Biochemist: The starting design is a nanobody against holo-[acyl-carrier-protein] synthase from Clostridia.

The target sequence is: MIIGVGVDTVEISRIEQSIQIEHFIHSVFTEGEIKNEHGNRAEYYATRFACKEAVFKALNRKLDFRTIETLNHEDGSPYVVNRYDVKNILISITTEAGLATAFCVIEN

The nanobody sequence is: QVQLVETGGGLVQPGGSLRLSCTASGFTVEFKFLTWYRQAPGKQRELVAVINSDDGSANYTDSVRGRFTISRDNTKNMVYLQMNSLKPEDTAVYYCNVISGLSWGQGTQVTVSS

The two are predicted to dock like this:
């Protein structure tokens, strides 16, 4: 049963500016997300920021935004590390026209 | 969607100070990262400062570090930018936003003129 939905879009250029500020990456992203960095750097962190926002909205509970962690399976598909006592957390991400968008569905 | 409104701009002499304010309006969720940007004539809008609302930590671009201070008043849902030791190159329209915010307010004009 679907119990939550979240969506977020962020401008890649805003993340590009933010990640150039010293310590910003470590203040926002998990060590796992940093180790998982791949592809274009600004696009990567923009998608992960959008993931954090989408998952946060879908969970709709008090939690530390920074602890929301999205990694990749071997086939390249994204997943959320499920620490939230729910059955499934489903995520999809895309980039287009300078935007990163993430969509999250929570099943219980 | 959150809408943030900028105030406090004005005309000051080099070396002067201004305090900009950003107030929230509309539907709001507690936001994790609040920002100030600026746009000088003919230039792209550039990030100036960011504050993490969870722990109050702030980060700044090199051009303003040590002169500007971003802060948040959680009791009034307000964000501030204290600007000290202002220089002519700080002349711009200043905007506040959240990192993920796709729309911009009117901004507030800061003019530093000798």
């Amino acid at each position: 049963m679907i119990i939550g939905v979240g969506v977020d879009t962020v401008e890649i250029s805003r993340i590009e500016q933010s990640i150039q500020i010293e310590h910003f990456i470590h203040s926002v992203f998990t060590e796992g997300e940093i180790k998982n960095e791949h592809g274009n750097r600004a696009e990567y962190y923009a998608t992960r920021f959008a993931c954090k926002e989408a998952v946060f909205k879908a969970l709709n509970r008090k939690l530390d935004f920074r602890t929301i962690e999205t990694l990749n399976h071997e086939d390249g598909s994204p997943y959320v590390v499920n620490r939230y006592d729910v059955k499934n957390i489903l995520i999809s991400i895309t980039t287009e026209a300078g935007l990163a968008t993430a969509f999250c569905v929570i099943e219980n | 969607q959150v809408q943030l409104v900028e105030t406090g701009g004005g005309l000051v002499q080099p070396g002067g100070s201004l305090r900009l304010s950003c107030t929230a309006s509309g539907f709001t969720v507690e936001f994790k990262f609040l920002t100030w940007y600026r746009q000088a004539p003919g230039k792209q809008r550039e990030l100036v400062a960011v504050i993490n609302s969870d722990d109050g930590s702030a980060n700044y671009t090199d051009s303003v570090r040590g002169r500007f201070t971003i802060s948040r008043d959680n009791t009034k849902n307000m964000v501030y930018l204290q600007m000290n030791s202002l220089k002519p190159e700080d002349t711009a329209v200043y905007y506040c936003n959240v990192i993920s915010g796709l729309s911009w307010g009117q901004g507030t004009q800061v003019t530093v003129s000798s």

How does it sit on the target?

Structural biologist: The structures and every shift in binding come from computation, not measurement. Numbering runs sequentially along each chain, without an antibody scheme.

The binder's F33 in CDR1, V50 in CDR2 and I99 in CDR3 cover a hydrophobic patch formed by the target's F24, V28, F49 and F65. CDR3 also reaches the target strand carrying T9, V10 and E11. Framework residues lie against the target's R14, Q17, S18 and I21, and the binder's D55 forms a salt bridge with the target's R66. This is our first template, meaning the best design so far, against which each mutant is judged.

Biochemist: What does S to L at position 100, in CDR3, do?

Structural biologist: It is predicted to be strongly deleterious. Serine rests against the target's V10 and hydrogen-bonds to its E53, whereas the mutant cannot be placed reliably. A larger, nonpolar side chain probably fits poorly beside that carboxylate.

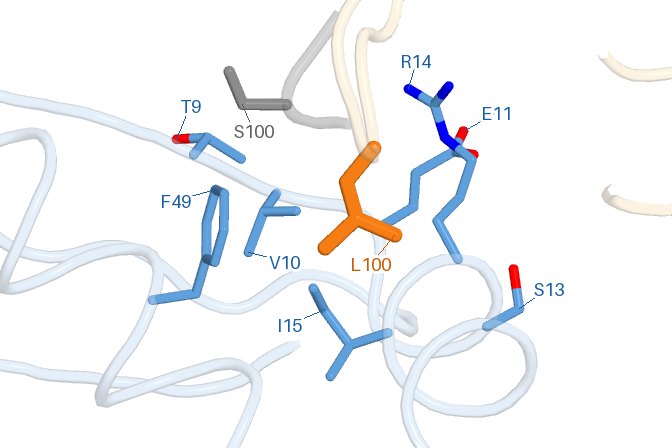
S to L at position 100, overlaid on the template's pose, with the old side chain gray, the new one orange and target residues including V10 and F49 blue. Dashes in these pictures mark polar contacts in a single prediction; only those that persist from model to model count as bonds in the text.

Biochemist: And N to F at position 97 with I to V at position 99, both in CDR3?

Structural biologist: The pair is predicted to be deleterious. In the template, asparagine grazes the target's R14 and isoleucine lies against its F24 and F49. The mutant has no dependable pose. Crowding by the ring or reduced hydrophobic packing could be responsible, but the changes cannot be separated.

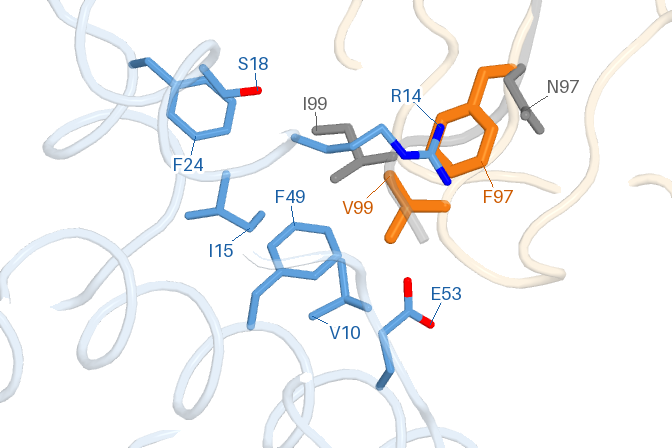
N to F at position 97 and I to V at position 99, overlaid on the template's pose near target R14, F24 and F49.

Biochemist: How about S to D at position 100?

Structural biologist: That is predicted to be deleterious. The mutant's placement is uncertain, but swapping serine's hydrogen-bond donor for a negative charge plausibly repels the target's E53.

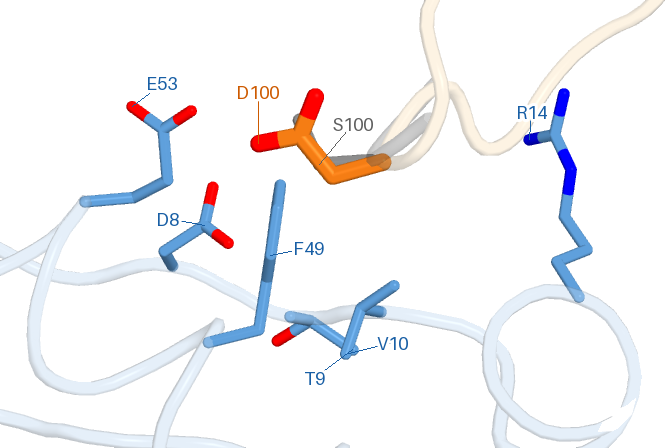
S to D at position 100, with target D8, V10 and E53.

Biochemist: What about N to S at position 97 with L to R at position 102, also in CDR3?

Structural biologist: Together they are predicted to be beneficial, and both enter the template. Serine hydrogen-bonds to the target's R14, which asparagine hardly reaches. Leucine lies against the target's T9 and E11, while arginine contacts its E11 and L99 and adds a salt bridge to E11. Elsewhere, the binder's Y37 and S100 lose some packing, and its D62 comes near the like-charged target E22. The new polar bonds may outweigh those costs, though neither change can take the credit alone.

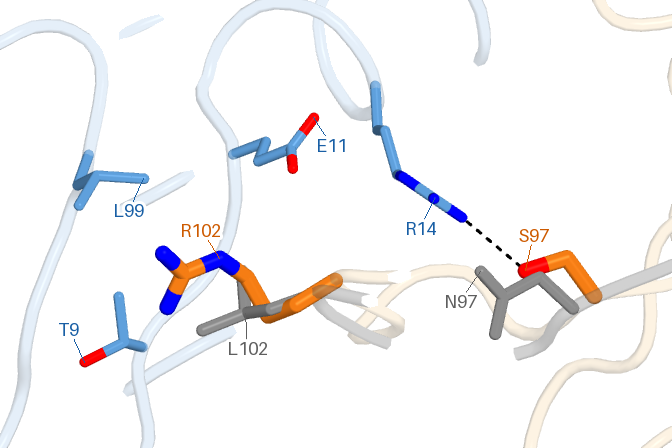
N to S at position 97 and L to R at position 102, with target E11, R14 and L99.

Biochemist: On that template, what does S to F at position 100 do?

Structural biologist: The prediction is strongly deleterious. Serine now only brushes the target's D8, T9, V10, F49 and E53, and phenylalanine leaves no convincing pose. The space seems ill suited to a bulky hydrophobic group.

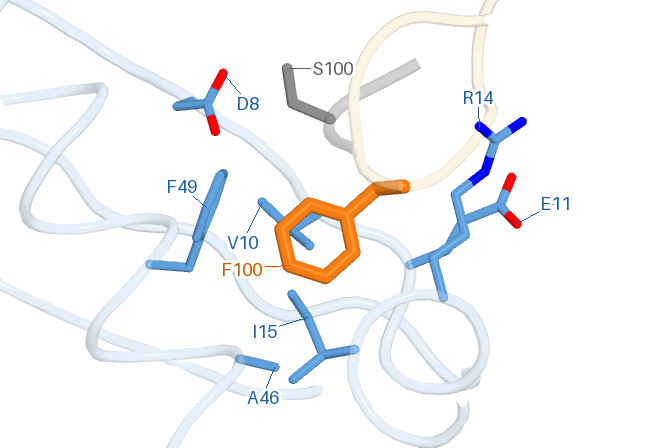
S to F at position 100, overlaid on the template's pose near target D8, V10 and F49.

Biochemist: And R to Y at position 102?

Structural biologist: This mutant is predicted to be deleterious. Tyrosine touches the target's T9 and L99 but gives up arginine's packing and salt bridge with E11, suggesting that positive charge helps beside this acidic strand.

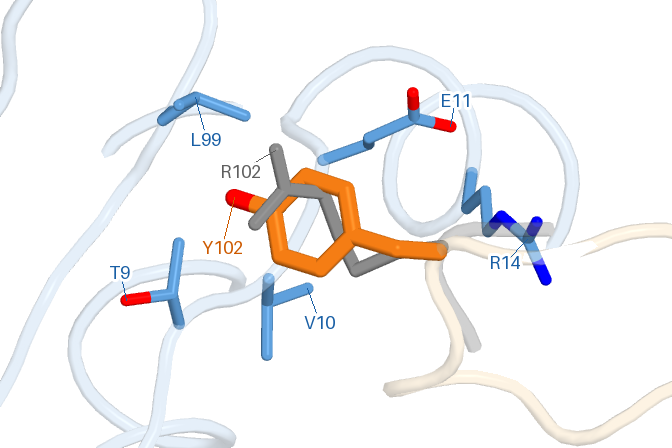
R to Y at position 102, with target T9, E11 and L99.

Biochemist: In CDR2, what comes of N to E at position 52?

Structural biologist: A deleterious effect is predicted. Asparagine skims the target's S27 and R66, and glutamate finds no stable partner, even with that arginine nearby. Other contacts shift, with the binder's T61 leaving the target's I21, but none clearly explains the result.

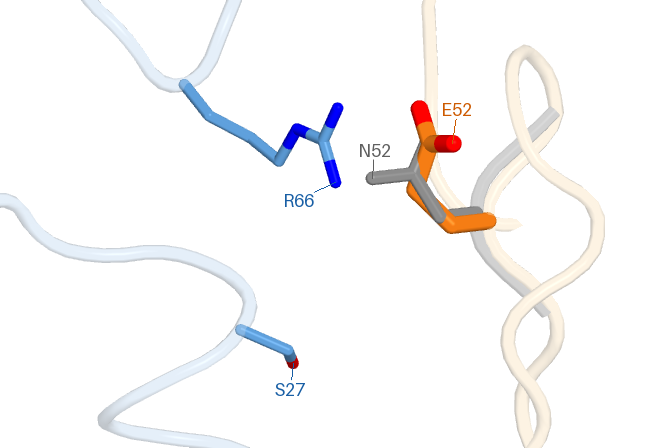
N to E at position 52, with target S27 and R66.

Biochemist: What about G to S at position 101, in CDR3?

Structural biologist: It is predicted to be deleterious. Both residues make a backbone hydrogen bond to the target's R14, so the contacts do not account for the loss.

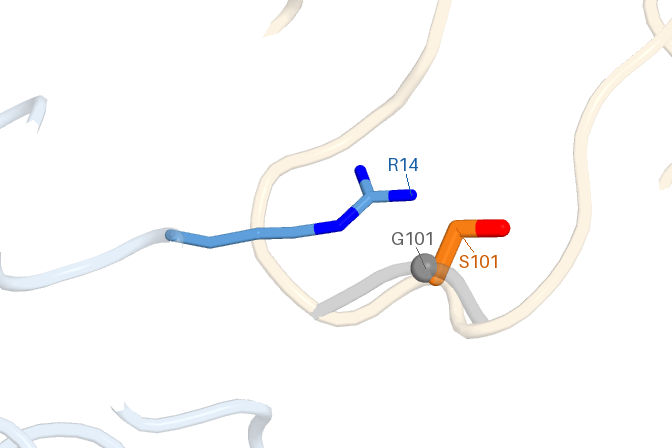
G to S at position 101, with target R14.

Biochemist: And R to I at position 102?

Structural biologist: That too is predicted to be deleterious. Isoleucine still lies against the target's E11 but cannot form a salt bridge. The binder's Y37 and S103 gain contacts with the target's R14, apparently too little to make up for the missing charge.

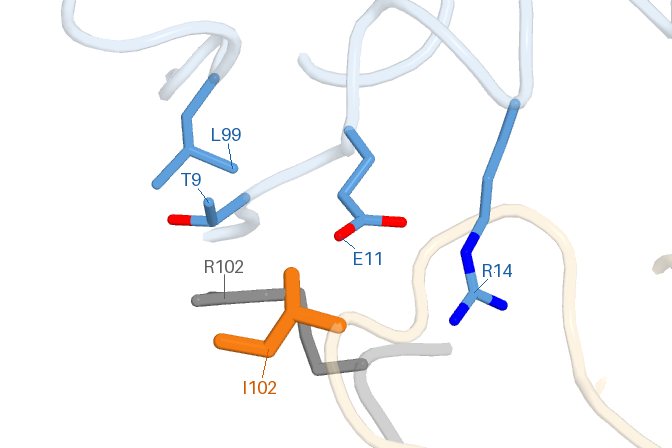
R to I at position 102, with target E11, R14 and L99.

Biochemist: How does D to F at position 54, in CDR2, fare?

Structural biologist: The change is predicted to be beneficial and joins the template. Aspartate sits close to another negative charge, the target's D64, whereas phenylalanine rests on that loop at L63 and D64. Relief of repulsion and added packing probably both help. CDR1 also rearranges: the binder's F31 settles against the target's F56 and K62, and the binder's K32 trades packing with target F56 and F65 for a salt bridge to E53.

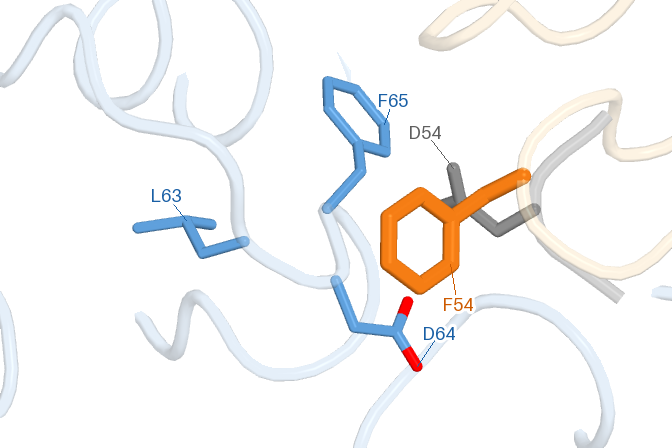
D to F at position 54, with target L63, D64 and F65.

Biochemist: What about S to N at position 100?

Structural biologist: It is predicted to be beneficial, so it is carried forward. In this template, serine touches and hydrogen-bonds to the target's E53. Asparagine bonds to both D8 and E53 of the target and lies against V10, although the binder's K32 loses its salt bridge. A neutral amide can donate hydrogen bonds to two carboxylates, which may be why it suits a site where the similarly sized aspartate does not.

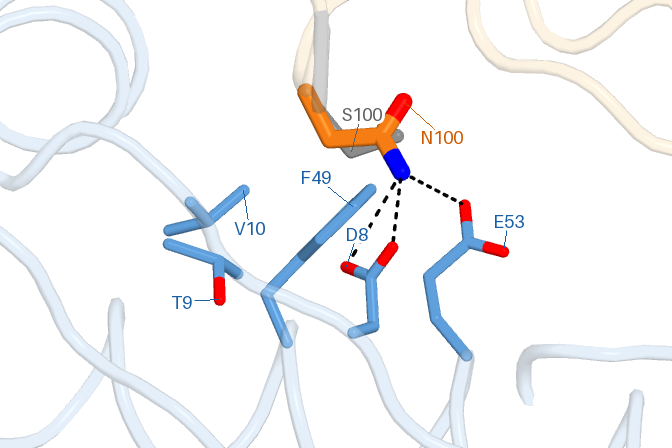
S to N at position 100, with target D8, V10 and E53.

Biochemist: And V to I at position 50, in CDR2?

Structural biologist: The predicted effect is neutral, and the template keeps valine. Isoleucine retains the contact with the target's F24 and reaches S18, but the binder's L47 loses the target's I21. Gains and losses may cancel.

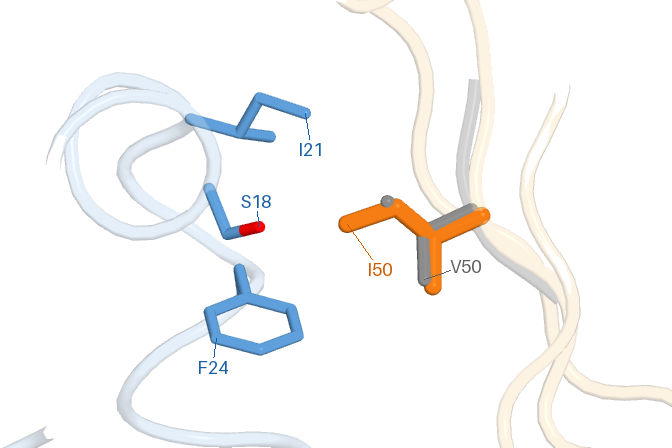
V to I at position 50, with target S18, I21 and F24.

Biochemist: What does S to Y at position 57, in the same loop, do?

Structural biologist: It is predicted to be neutral, so serine stays. Serine scarcely meets the target's R66, while tyrosine leans on its S27 with no evident advantage.

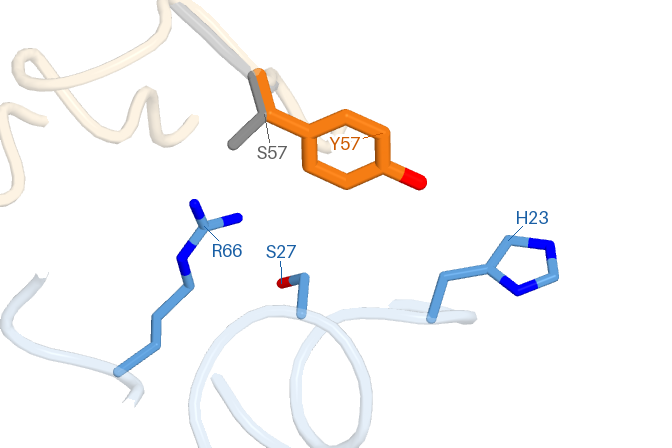
S to Y at position 57, with target H23, S27 and R66.

Biochemist: How about G to A at position 101?

Structural biologist: Alanine is predicted to be neutral and is not adopted. The backbone hydrogen bond to the target's R14 persists, and there appears to be room for a methyl group.

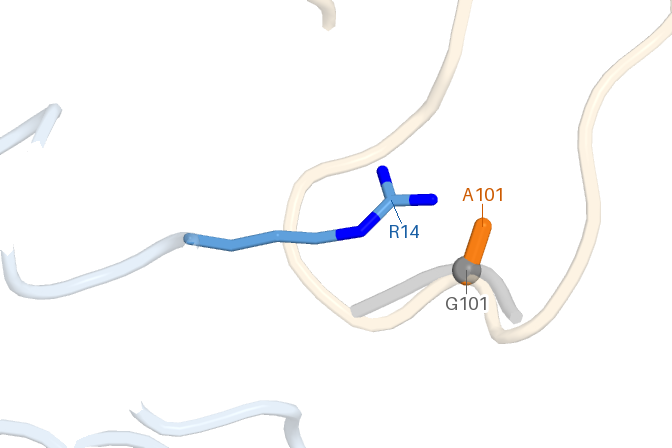
G to A at position 101, with target R14.

Biochemist: And G to N at position 101?

Structural biologist: That one is predicted to be deleterious, although the same backbone bond to the target's R14 remains. As with serine, a polar side chain may lose water without gaining a partner, but the contacts do not establish this.

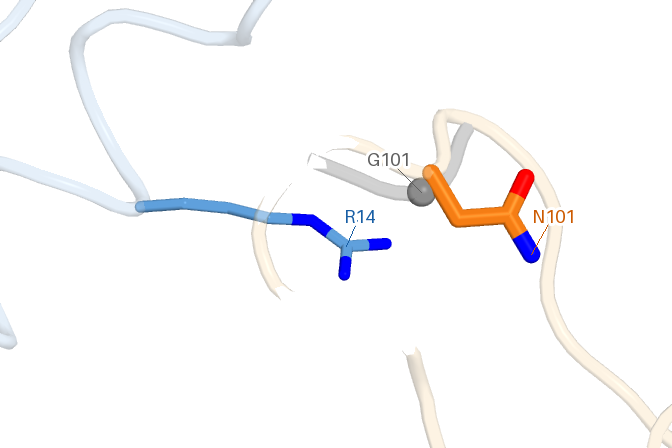
G to N at position 101, with target R14.

Biochemist: What happens with R to K at position 102?

Structural biologist: The swap is predicted to be neutral, and arginine stays. Lysine gives up the contacts with the target's E11 and L99, instead lying against T9 and hydrogen-bonding to its backbone. Given the tyrosine and isoleucine results, positive charge may matter more here than one particular salt bridge.

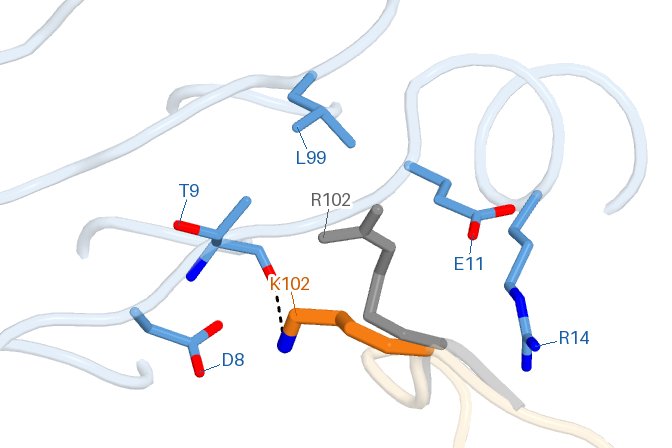
R to K at position 102, with target T9, E11 and L99.

Biochemist: In CDR1, what about F to R at position 31?

Structural biologist: It is predicted to be neutral, leaving the template unchanged. Phenylalanine contacts the target's F56 and K62, while arginine keeps F56 and forms a salt bridge with E53. The binder's E30 pairs with the target's K62, but the binder's D55 nears the like-charged target D64, and the binder's N59 loses a hydrogen bond to target S27. These costs may offset the new bridges.

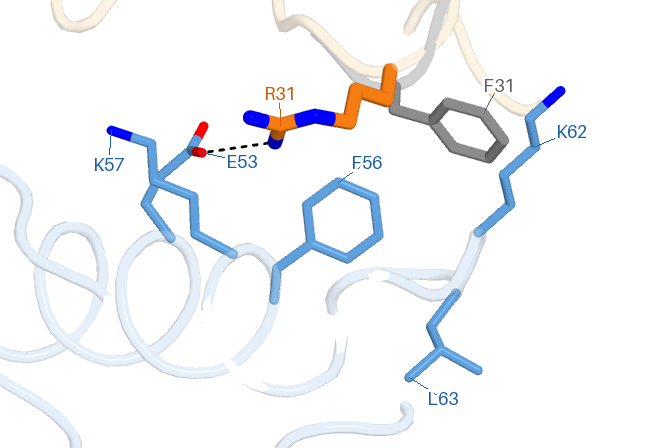
F to R at position 31, with target E53, F56 and K62.

Biochemist: And I to L at position 99 with N to T at position 100?

Structural biologist: This mutant is predicted to be strongly deleterious. Leucine keeps the target's F24 and F49 and gains a backbone bond to R14, but loses I15. Threonine touches the target's V10 and F49 without asparagine's hydrogen bonds to D8 and E53. Losing those bonds is a plausible cause, though neither change is isolated.

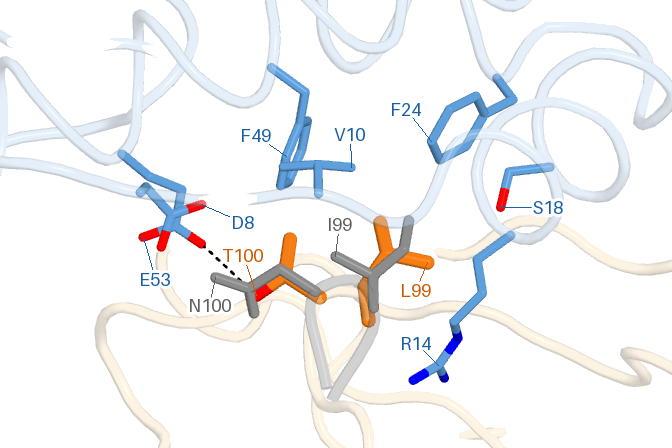
I to L at position 99 and N to T at position 100, with target D8, F24, F49 and E53.

Biochemist: What does S to I at position 103, in CDR3, do?

Structural biologist: It is predicted to be deleterious. Serine only just reaches the target's R14, and isoleucine makes no lasting contact. The binder's Y37 gains packing and a hydrogen bond with that arginine, so the contacts leave the decline unexplained.

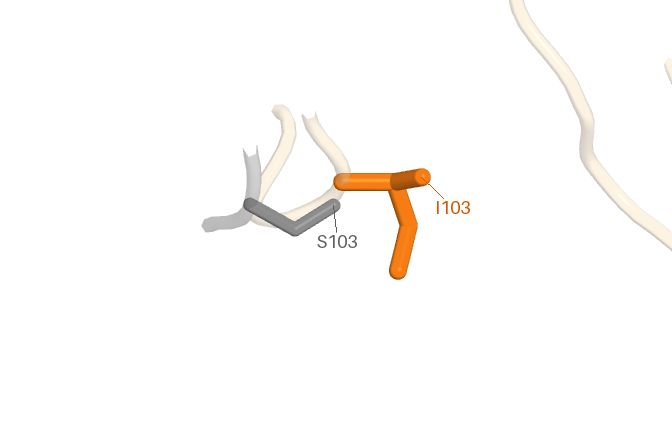
S to I at position 103, with no target residue close enough to draw.

Biochemist: Which design is best overall?

Structural biologist: It combines D to F at position 54, N to S at position 97, S to N at position 100 and L to R at position 102. It is predicted to bind far better than the start, with a confidently modelled interface.

Its sequence is: QVQLVETGGGLVQPGGSLRLSCTASGFTVEFKFLTWYRQAPGKQRELVAVINSFDGSANYTDSVRGRFTISRDNTKNMVYLQMNSLKPEDTAVYYCSVINGRSWGQGTQVTVSS

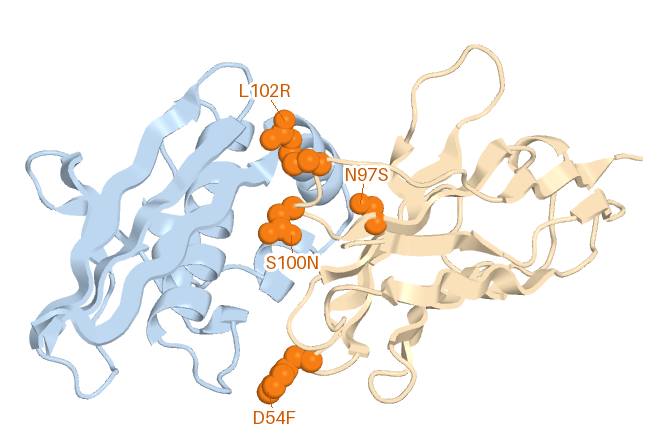
The whole final complex, with the target pale blue, the binder pale orange and side chains that differ from the start as orange spheres.

Biochemist: So what does this target want from a binder?

Structural biologist: The predictions favor a hydrophobic center, with the binder's F33, V50 and I99 covering the target patch around F24 and F49. Alongside it, framework R45 and L47 hold the target's Q17, while the binder's S97, V98, G101 and W104 surround the target's R14.

The target's acidic residues call for different partners. The predictions favor a neutral amide at binder position 100 to bridge target D8 and E53, and arginine or lysine at 102 beside the strand bearing target E11. Near target D64, they prefer phenylalanine to aspartate at 54, with the binder's D55 still paired to target R66.

On the binder, they argue against bulky hydrophobic or acidic residues at 100, uncharged replacements at 102, glutamate at 52 and isoleucine at 103. At 101, they favor glycine or alanine over a polar side chain.